# A nanobody against fluoroacetyl-CoA thioesterase

The target is fluoroacetyl-CoA thioesterase from Actinomycetes.

Target sequence: MVRISESAVHARSEWVVEPDDCASRWGNTGLEVLSTPAILGRMEKLCADALAGHLDDGEMTVGVEAVLHHRAPTPVGARVRYRVHADRVDRKIRFDFEVHDSAGTLVCDGTHLRAVIEVAGFQAKVSALAVR

Starting nanobody, numbered sequentially along the chain: DVQLVESGGGLVQPGGSLRLSCAASGFTISSYIMGWFRQAPGKEREFIGAIFKGGNYLFYAVSVKGRFTISRDNSKNTLYLQMNSLRPEDTAVYYCAASRSLRYLNSARYDYWGQGTLVTVSS

Computed backbone of the complex, before any changes:
């Protein structure tokens, strides 16, 4: 499908892998490599921040879906680059993402779906769910 | 007093490169979202790209993706725009700007602006 939009989103971030980003934090003791959950967190934050520029006051996005293909290990101290792309910004936004190390290795790739919400209405809904 | 001063503009042939600098004084650029905008004659100001406070997040307009790179040097309090593979449509006055707002595409949300530096791409 061909998509044409001036609303296309492209963003990147770069990080050095820290001990707190590693699989050992998730119960894999002694495994000092970048964890799948840390990739998810960094990727999701990047998508959310990229979309913030496209939103009105009182809006934000929430994650709906993520698919991650974690293809290669990355040790503490290595530099990784996240890249995200969406063809258009609507009430739901589908990202493709890739993560590469400094040698050009594809560390992880996949997709992420986010939905636009009204912050005040969402907070009220959540508060109502917490009432007992 | 807050000041942003762009430099490095000039005349360049299509396919060429330029590096713009934006020296900041009166505030710390790492505490702000720093953006680049451009304005061609008779057109609205156009977002080019932004770098967030921590320096880890970079955002680019589609028109410049893969050709322009934003960076900064916090020790010199200076923002940079590396422009490669320049085209005639890149001809504009280039502005750097600083914002506290996550609405980084919206020029009205930028608190501080430079005076601009002219880039002309012409054969």
């Amino acid at each position: 499908m061909v998509r044409i939009s001036e609303s296309a989103v492209h963003a990147r971030s770069e990080w050095v892998v820290e001990p707190d980003d590693c699989a050992s934090r998730w119960g894999n003791t002694g495994l000092e490599v970048l964890s799948t959950p840390a990739i998810l967190g960094r990727m999701e934050k990047l998508c959310a921040d990229a979309l913030a520029g496209h939103l009105d006051d009182g809006e934000m996005t929430v994650g709906v879906e993520a698919v991650l293909h974690h293809r290669a290990p990355t040790p503490v101290g290595a530099r990784v680059r996240y890249r995200v792309h969406a063809d258009r910004v609507d009430r739901k936004i589908r990202f493709d993402f890739e993560v590469h190390d400094s040698a050009g290795t594809l560390v992880c790739d996949g997709t992420h779906l986010r939905a636009v919400i009204e912050v005040a209405g969402f907070q009220a809904k959540v508060s109502a769910l917490a009432v007992r | 007093d807050v000041q942003l001063v762009e430099s490095g503009g000039g005349l360049v042939q299509p396919g060429g490169s330029l590096r713009l600098s934006c020296a900041a004084s009166g505030f710390t650029i790492s505490s702000y979202i720093m953006g680049w905008f451009r304005q061609a004659p008779g057109k609205e100001r156009e977002f080019i790209g932004a770098i967030f406070k921590g320096g880890n997040y970079l955002f680019y307009a589609v028109s410049v993706k893969g050709r322009f790179t934003i960076s900064r040097d916090n020790s010199k309090n200076t923002l940079y725009l590396q422009m490669n593979s320049l085209r005639p449509e890149d001809t504009a006055v280039y502005y750097c700007a600083a914002s506290r707002s996550l609405r980084y595409l919206n020029s009205a949300r930028y608190d501080y602006w430079g005076q601009g530096t002219l880039v002309t791409v012409s054969s």

No binding measurements enter this account; every structure and outcome is predicted.

## Round 1: L102I/R103K/Y104F

According to the prediction, the L102I/R103K/Y104F variant binds far worse than the running best, here the starting design. Before mutation, CDR3 residue L102 touches target A52 and shares a backbone hydrogen bond with target G53. Binder R103 hydrogen-bonds to the target backbone at A52, L55, D56 and E59 and forms a salt bridge with target D57. Binder Y104 rests on target A50 and G53 and bonds to the A50 backbone.

The variant cannot be placed reliably. Lysine keeps the charge but lacks arginine's broad array of donors, and phenylalanine lacks tyrosine's hydroxyl. Either loss could matter, as could the branching of isoleucine.

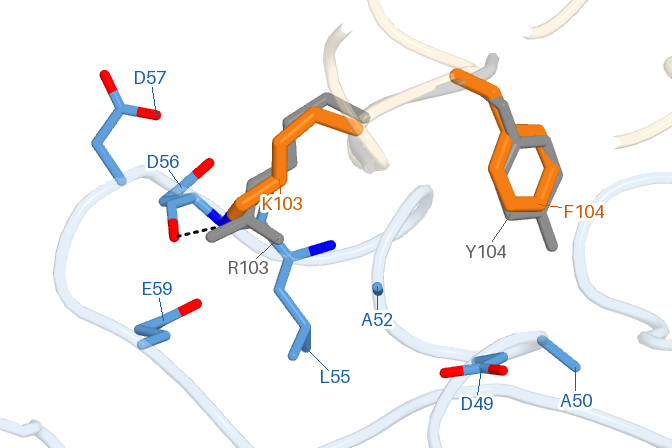
R103K and Y104F near target A50, A52 and D57, with old side chains gray, new ones orange and target residues blue. These views use one predicted model apiece and draw its polar contacts as dashes; some don't hold up in repeat predictions, and the text doesn't count them.

## Round 2: F52K/N56G/Y57V

F52K/N56G/Y57V on the binder sends predicted binding sharply down against the running best. In the original CDR2, F52 lies against target D49, while N56 bonds to the backbone of target E14 and touches target W15. Binder Y57 covers target S13, W15, K45 and L46. No dependable pose emerges for the variant, and the loss cannot be assigned to any one mutation.

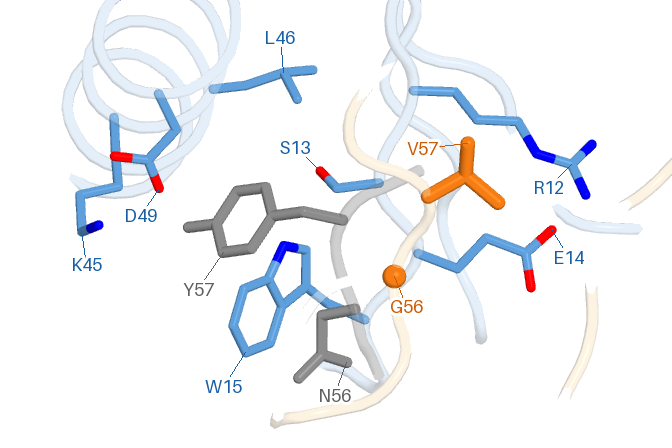
Y57V and N56G, overlaid on the earlier pose, near target S13, E14 and W15.

## Round 3: F52Y/F59N/Y104H

Predicted affinity for the F52Y/F59N/Y104H variant goes down steeply. In the running best, binder F59 spans target A11 on a strand and D49 and A50 on a helix, which binder F52 and Y104 also touch. The new contacts are uncertain. All three replacements are more polar, and may suit this alanine-rich surface less well.

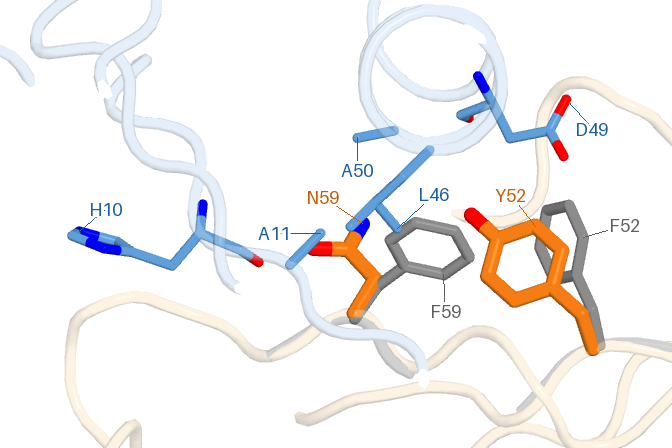
F59N and F52Y, overlaid on the earlier pose, near target A11, D49 and A50.

## Round 4: N56G/R103K/Y104T

The N56G/R103K/Y104T variant shows much poorer predicted binding than the running best. Each original residue hydrogen-bonds to target backbone: N56 at the strand, R103 and Y104 around the helix and following loop. Disturbing both regions together is a plausible cause, although the modelled complex is too uncertain to show which bonds survive.

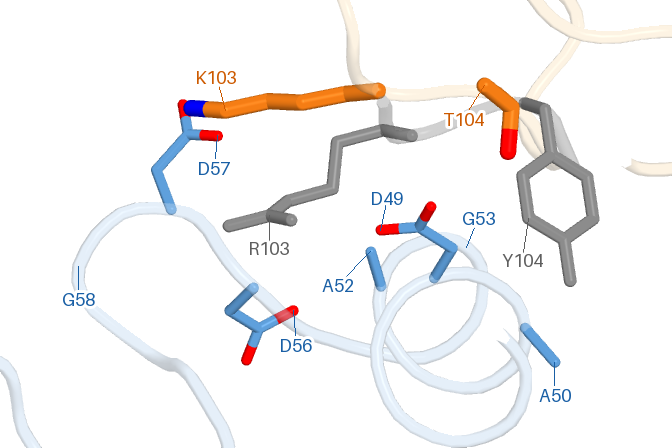
R103K and Y104T, overlaid on the earlier pose, near target A50, G53 and D57.

## Round 5: L58T

With L58T in place, the target is predicted to be engaged far worse than by the running best. Binder L58, in CDR2, pairs its backbone with that of target R12 and also leans against that residue. Threonine could in principle keep the backbone bond, yet the variant has no trustworthy pose. The contacts do not explain so large a loss.

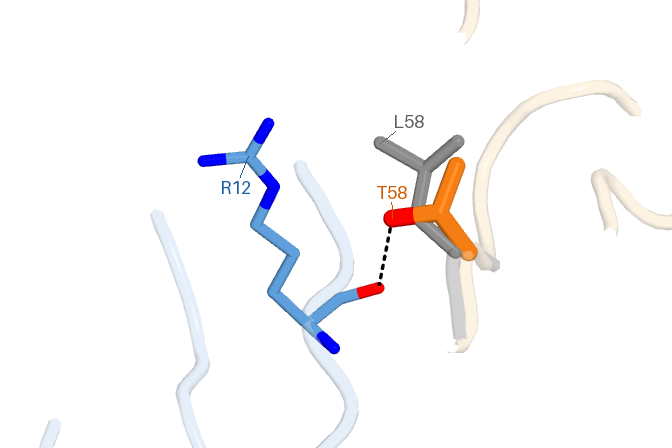
L58T beside target R12.

## Round 6: S31D/Y57V/L105V

Computed affinity after S31D/Y57V/L105V stands above that of the running best, and all three mutations are carried forward. Binder position 31, in CDR1, makes no lasting contact before or after. Binder V57 still touches target S13 but gives up tyrosine's reach to W15, K45 and L46. In CDR3, V105 sits on target G53 and H54 as leucine does, while binder L102 loses its contact with target A52.

The design thus improves while shedding contacts. Valine's preference for extended backbone might steady CDR2, but no mutation is isolated here.

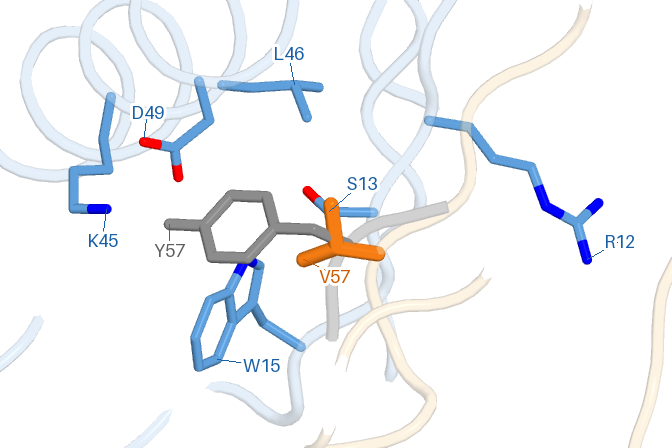
Y57V near target S13, W15, K45 and L46.

## Round 7: L58W/Y104S/V105F

According to the prediction, the L58W/Y104S/V105F variant binds far worse than the new running best. Beforehand, binder L58 meets target R12, and binder Y104 and V105 cover the target helix at A50, G53 and H54. The variant's position is unresolved. Serine may leave a gap where the ring lay, and the new aromatic side chains may be hard to accommodate.

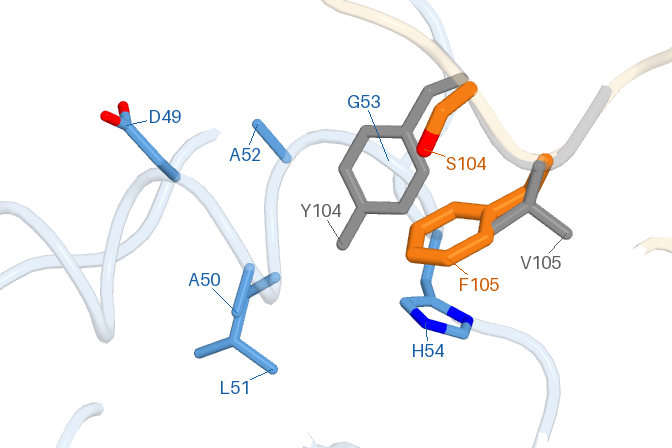
V105F and Y104S, overlaid on the earlier pose, near target A50, G53 and H54.

## Round 8: L58T

L58T on the binder now brings predicted binding up against the running best, and it is kept. T58 preserves the backbone hydrogen bond with target R12 and loses leucine's packing there. Threonine favors β-strands, which may support this pairing. The same mutation is strongly unfavorable in round 5, so its effect appears to depend on the S31D/Y57V/L105V background, perhaps on the adjacent V57.

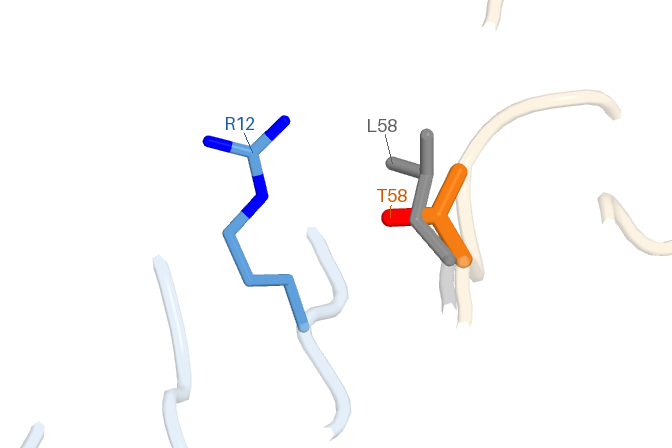
L58T beside target R12.

## Round 9: N56P

Predicted affinity for the N56P variant falls far below that of the running best. Binder N56 pairs backbone to backbone with target E14, bonds further to the E14 backbone and touches target W15. Proline has neither a backbone NH nor a side-chain amide, so it probably disrupts this pairing, though no reliable structure is available to show it.

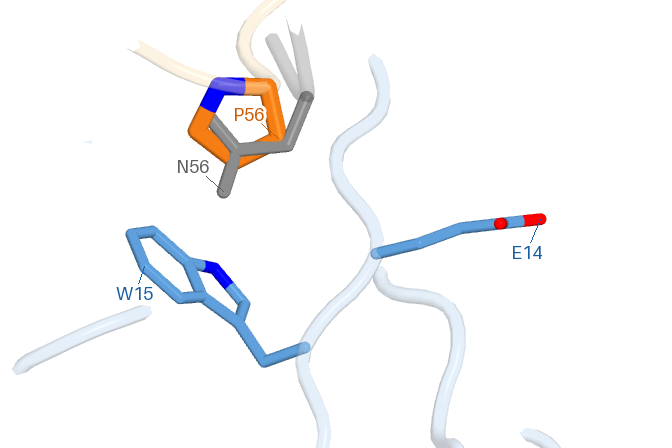
N56P beside target E14 and W15.

## Round 10: F52K/N56P/L102D

The F52K/N56P/L102D variant shows poorer predicted binding than the running best. Binder K52 keeps phenylalanine's contact with target D49 and adds a salt bridge, but lies near the like charge of target K45. Binder P56 touches target E14 and W15 without asparagine's hydrogen bonds. Binder D102 retains the backbone bond to target G53.

Elsewhere, binder K65 loses its hydrogen bond to target H10, and binder R103 its salt bridge to target D57. The new ion pair apparently cannot repay these costs.

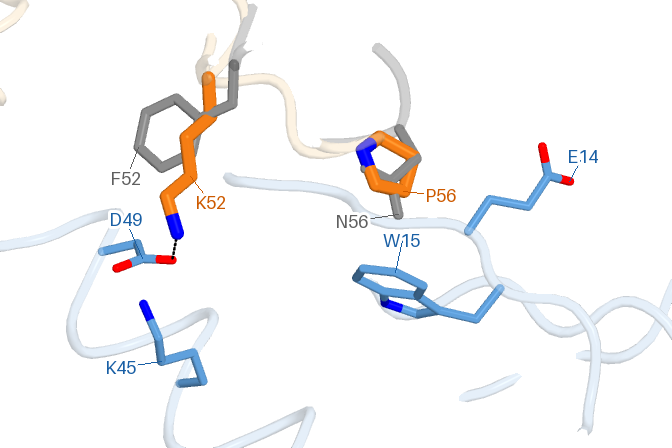
N56P and F52K near target E14, W15, K45 and D49.

## Round 11: F52K/N56P/S99T

With F52K/N56P/S99T in place, modelled engagement of the target is far weaker than with the running best. S99, in CDR3, has no persistent target contact, and the variant has no well-defined pose. Removing the ring beside target D49 and the bonds to target E14 may contribute, but the contacts do not explain why the drop exceeds that of round 10.

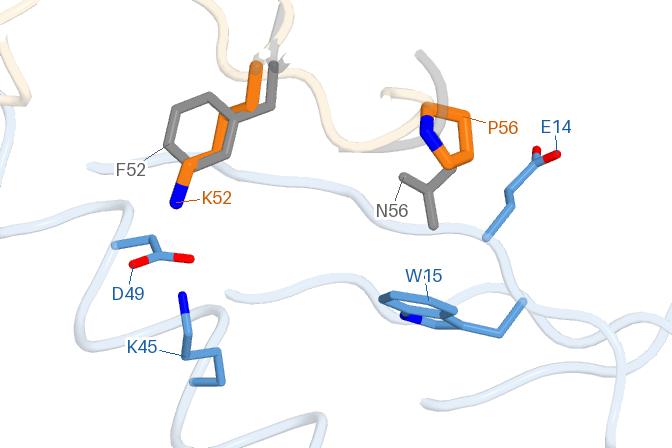
N56P and F52K, overlaid on the earlier pose, near target E14, W15, K45 and D49.

## Round 12: F59Y

Expected affinity after F59Y stands far below that of the running best. Binder Y59 meets target A11, D49 and A50 just as phenylalanine does, so the contacts alone offer no explanation. The only chemical difference is a hydroxyl, which may be crowded or stripped of water between the target's strand and helix.

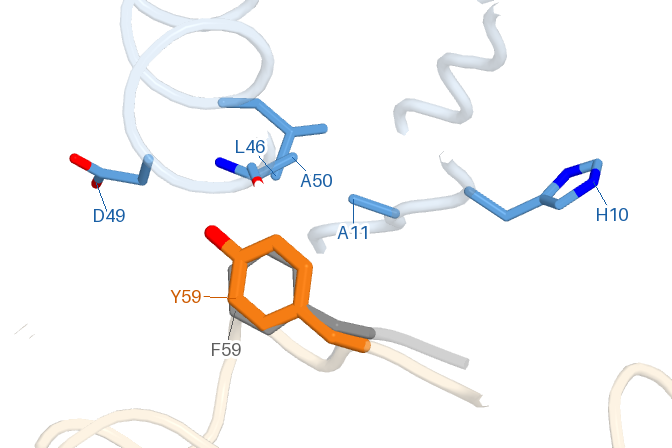
F59Y near target A11, D49 and A50.

## Round 13: N56V/R103A/R109N

According to the prediction, the N56V/R103A/R109N variant binds far worse than the running best. CDR3 residues R103 and R109 both form salt bridges with target D57, and their replacements are short and uncharged. Valine also removes the binder's amide beside target E14. The new contacts cannot be established, but losing the charge match to the acidic target loop is a likely contributor.

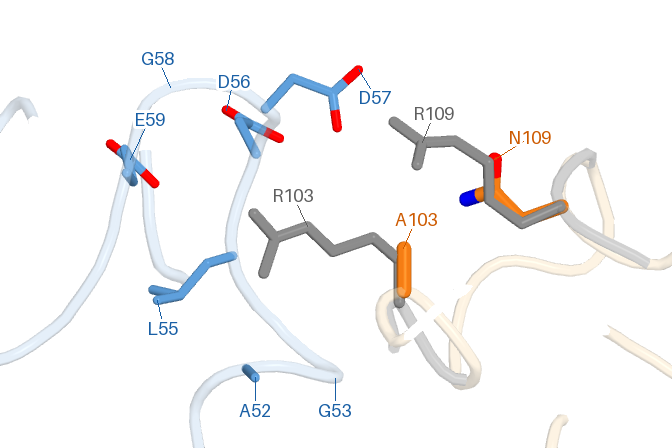
R103A and R109N, overlaid on the earlier pose, near target D56, D57 and E59.

## Round 14: F52I/V57Y/V105L

F52I/V57Y/V105L on the binder takes predicted binding far below that of the running best. Binder I52 still touches target D49, and binder L105 still meets target G53 and H54. The restored Y57 extends beyond target S13 to W15, K45, L46 and D49. Wider contact brings no net benefit, and the contacts do not reveal whether the fault lies with F52I, the reversions or their combination.

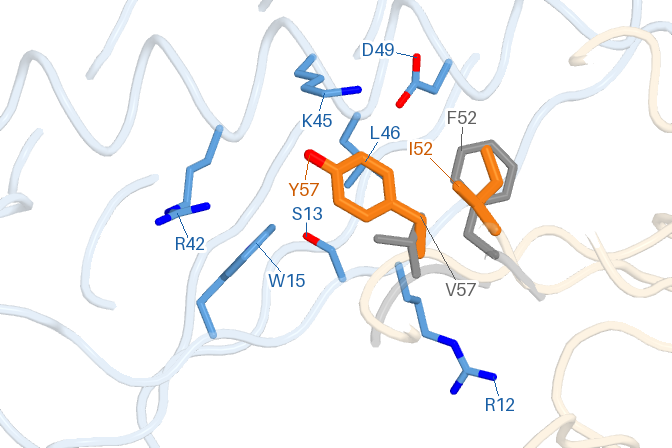
V57Y and F52I near target S13, W15, K45, L46 and D49.

## Round 15: N56P/L102F/R103Y

Predicted affinity for the N56P/L102F/R103Y variant drops sharply from the running best, and no credible pose remains. N56P, beside target E14, is already damaging alone. Binder L102 bonds to target G53 through its backbone, as phenylalanine could, but tyrosine at 103 cannot reproduce arginine's salt bridge to target D57 and may add to the loss.

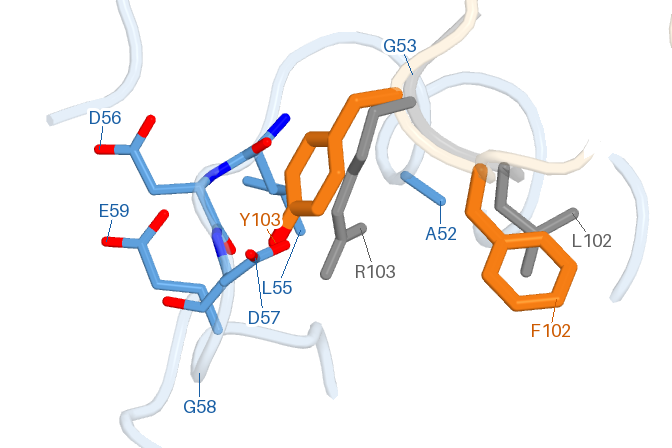
R103Y and L102F, overlaid on the earlier pose, near target G53, L55 and D57.

## Round 16: F52K

The F52K variant shows much poorer computed binding than the running best. The ring of binder F52 lies against target D49, whereas lysine's placement is uncertain. By inference from round 10, any attraction to D49 may be outweighed by repulsion from target K45 and the loss of a broad, rigid packing surface.

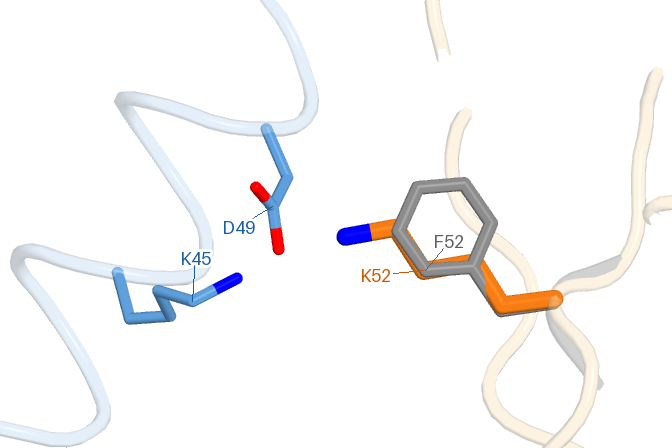
F52K, overlaid on the earlier pose, near target K45 and D49.

## Round 17: S107P

With S107P in place, the target is predicted to be engaged about as well as by the running best. Neither serine nor proline makes a sustained target contact at this CDR3 position, and the loop seems to tolerate the added constraint. The mutation is not carried forward.

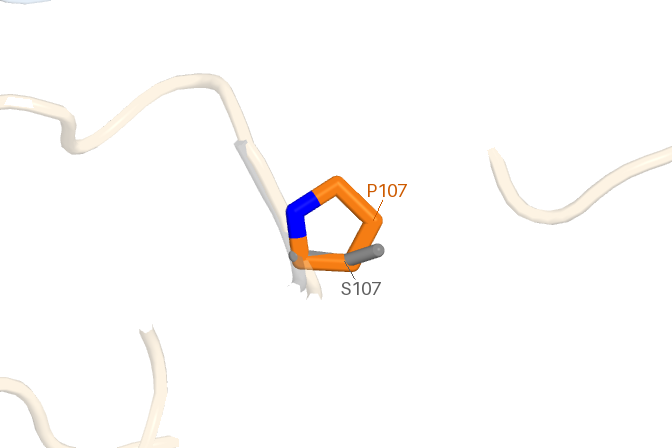
S107P, with no target residue close enough to be drawn.

## The final design

The overall best carries S31D/Y57V/L58T/L105V and is predicted to bind far better than the starting design. Its confidently modelled interface includes a backbone hydrogen bond between framework Y60 and target H10 that is not seen at the start.

Final sequence: DVQLVESGGGLVQPGGSLRLSCAASGFTISDYIMGWFRQAPGKEREFIGAIFKGGNVTFYAVSVKGRFTISRDNSKNTLYLQMNSLRPEDTAVYYCAASRSLRYVNSARYDYWGQGTLVTVSS

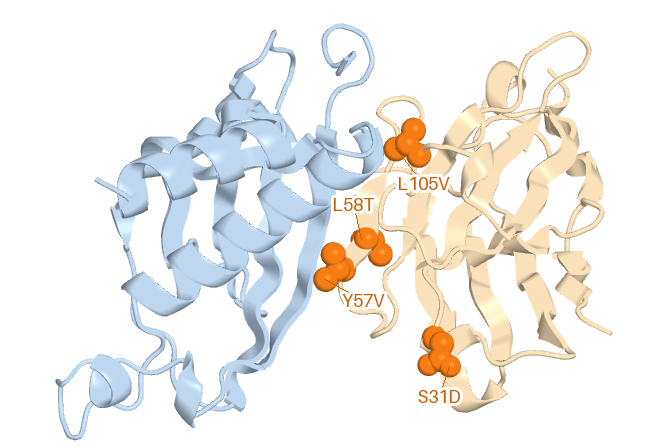
The final complex, with the target pale blue, the binder pale orange and the side chains that differ from the start as orange spheres.

## What this target wants from a binder

Along the target strand, the predictions favor backbone pairing of binder N56, T58 and Y60 with target E14, R12 and H10, flanked by framework V62 and K65 at target A8 and H10. They favor asparagine at 56 and small β-branched residues at 57 and 58, although T58 helps only after S31D/Y57V/L105V, whose benefit is established only as a set.

On the target helix, they favor phenylalanine at binder positions 52 and 59, with Y104 and V105 covering target A50, G53 and H54, and the backbone of binder 102 bonding to target G53. At the acidic loop, they favor binder R103 and R109 around target D57, with R103 also bonding to target backbone. The support for Y104 and the arginines comes from contacts and combined mutations only.

The predictions argue against proline at binder position 56, lysine at 52 and even an added hydroxyl at 59. Neither wider contact nor a new salt bridge is enough to ensure better predicted binding.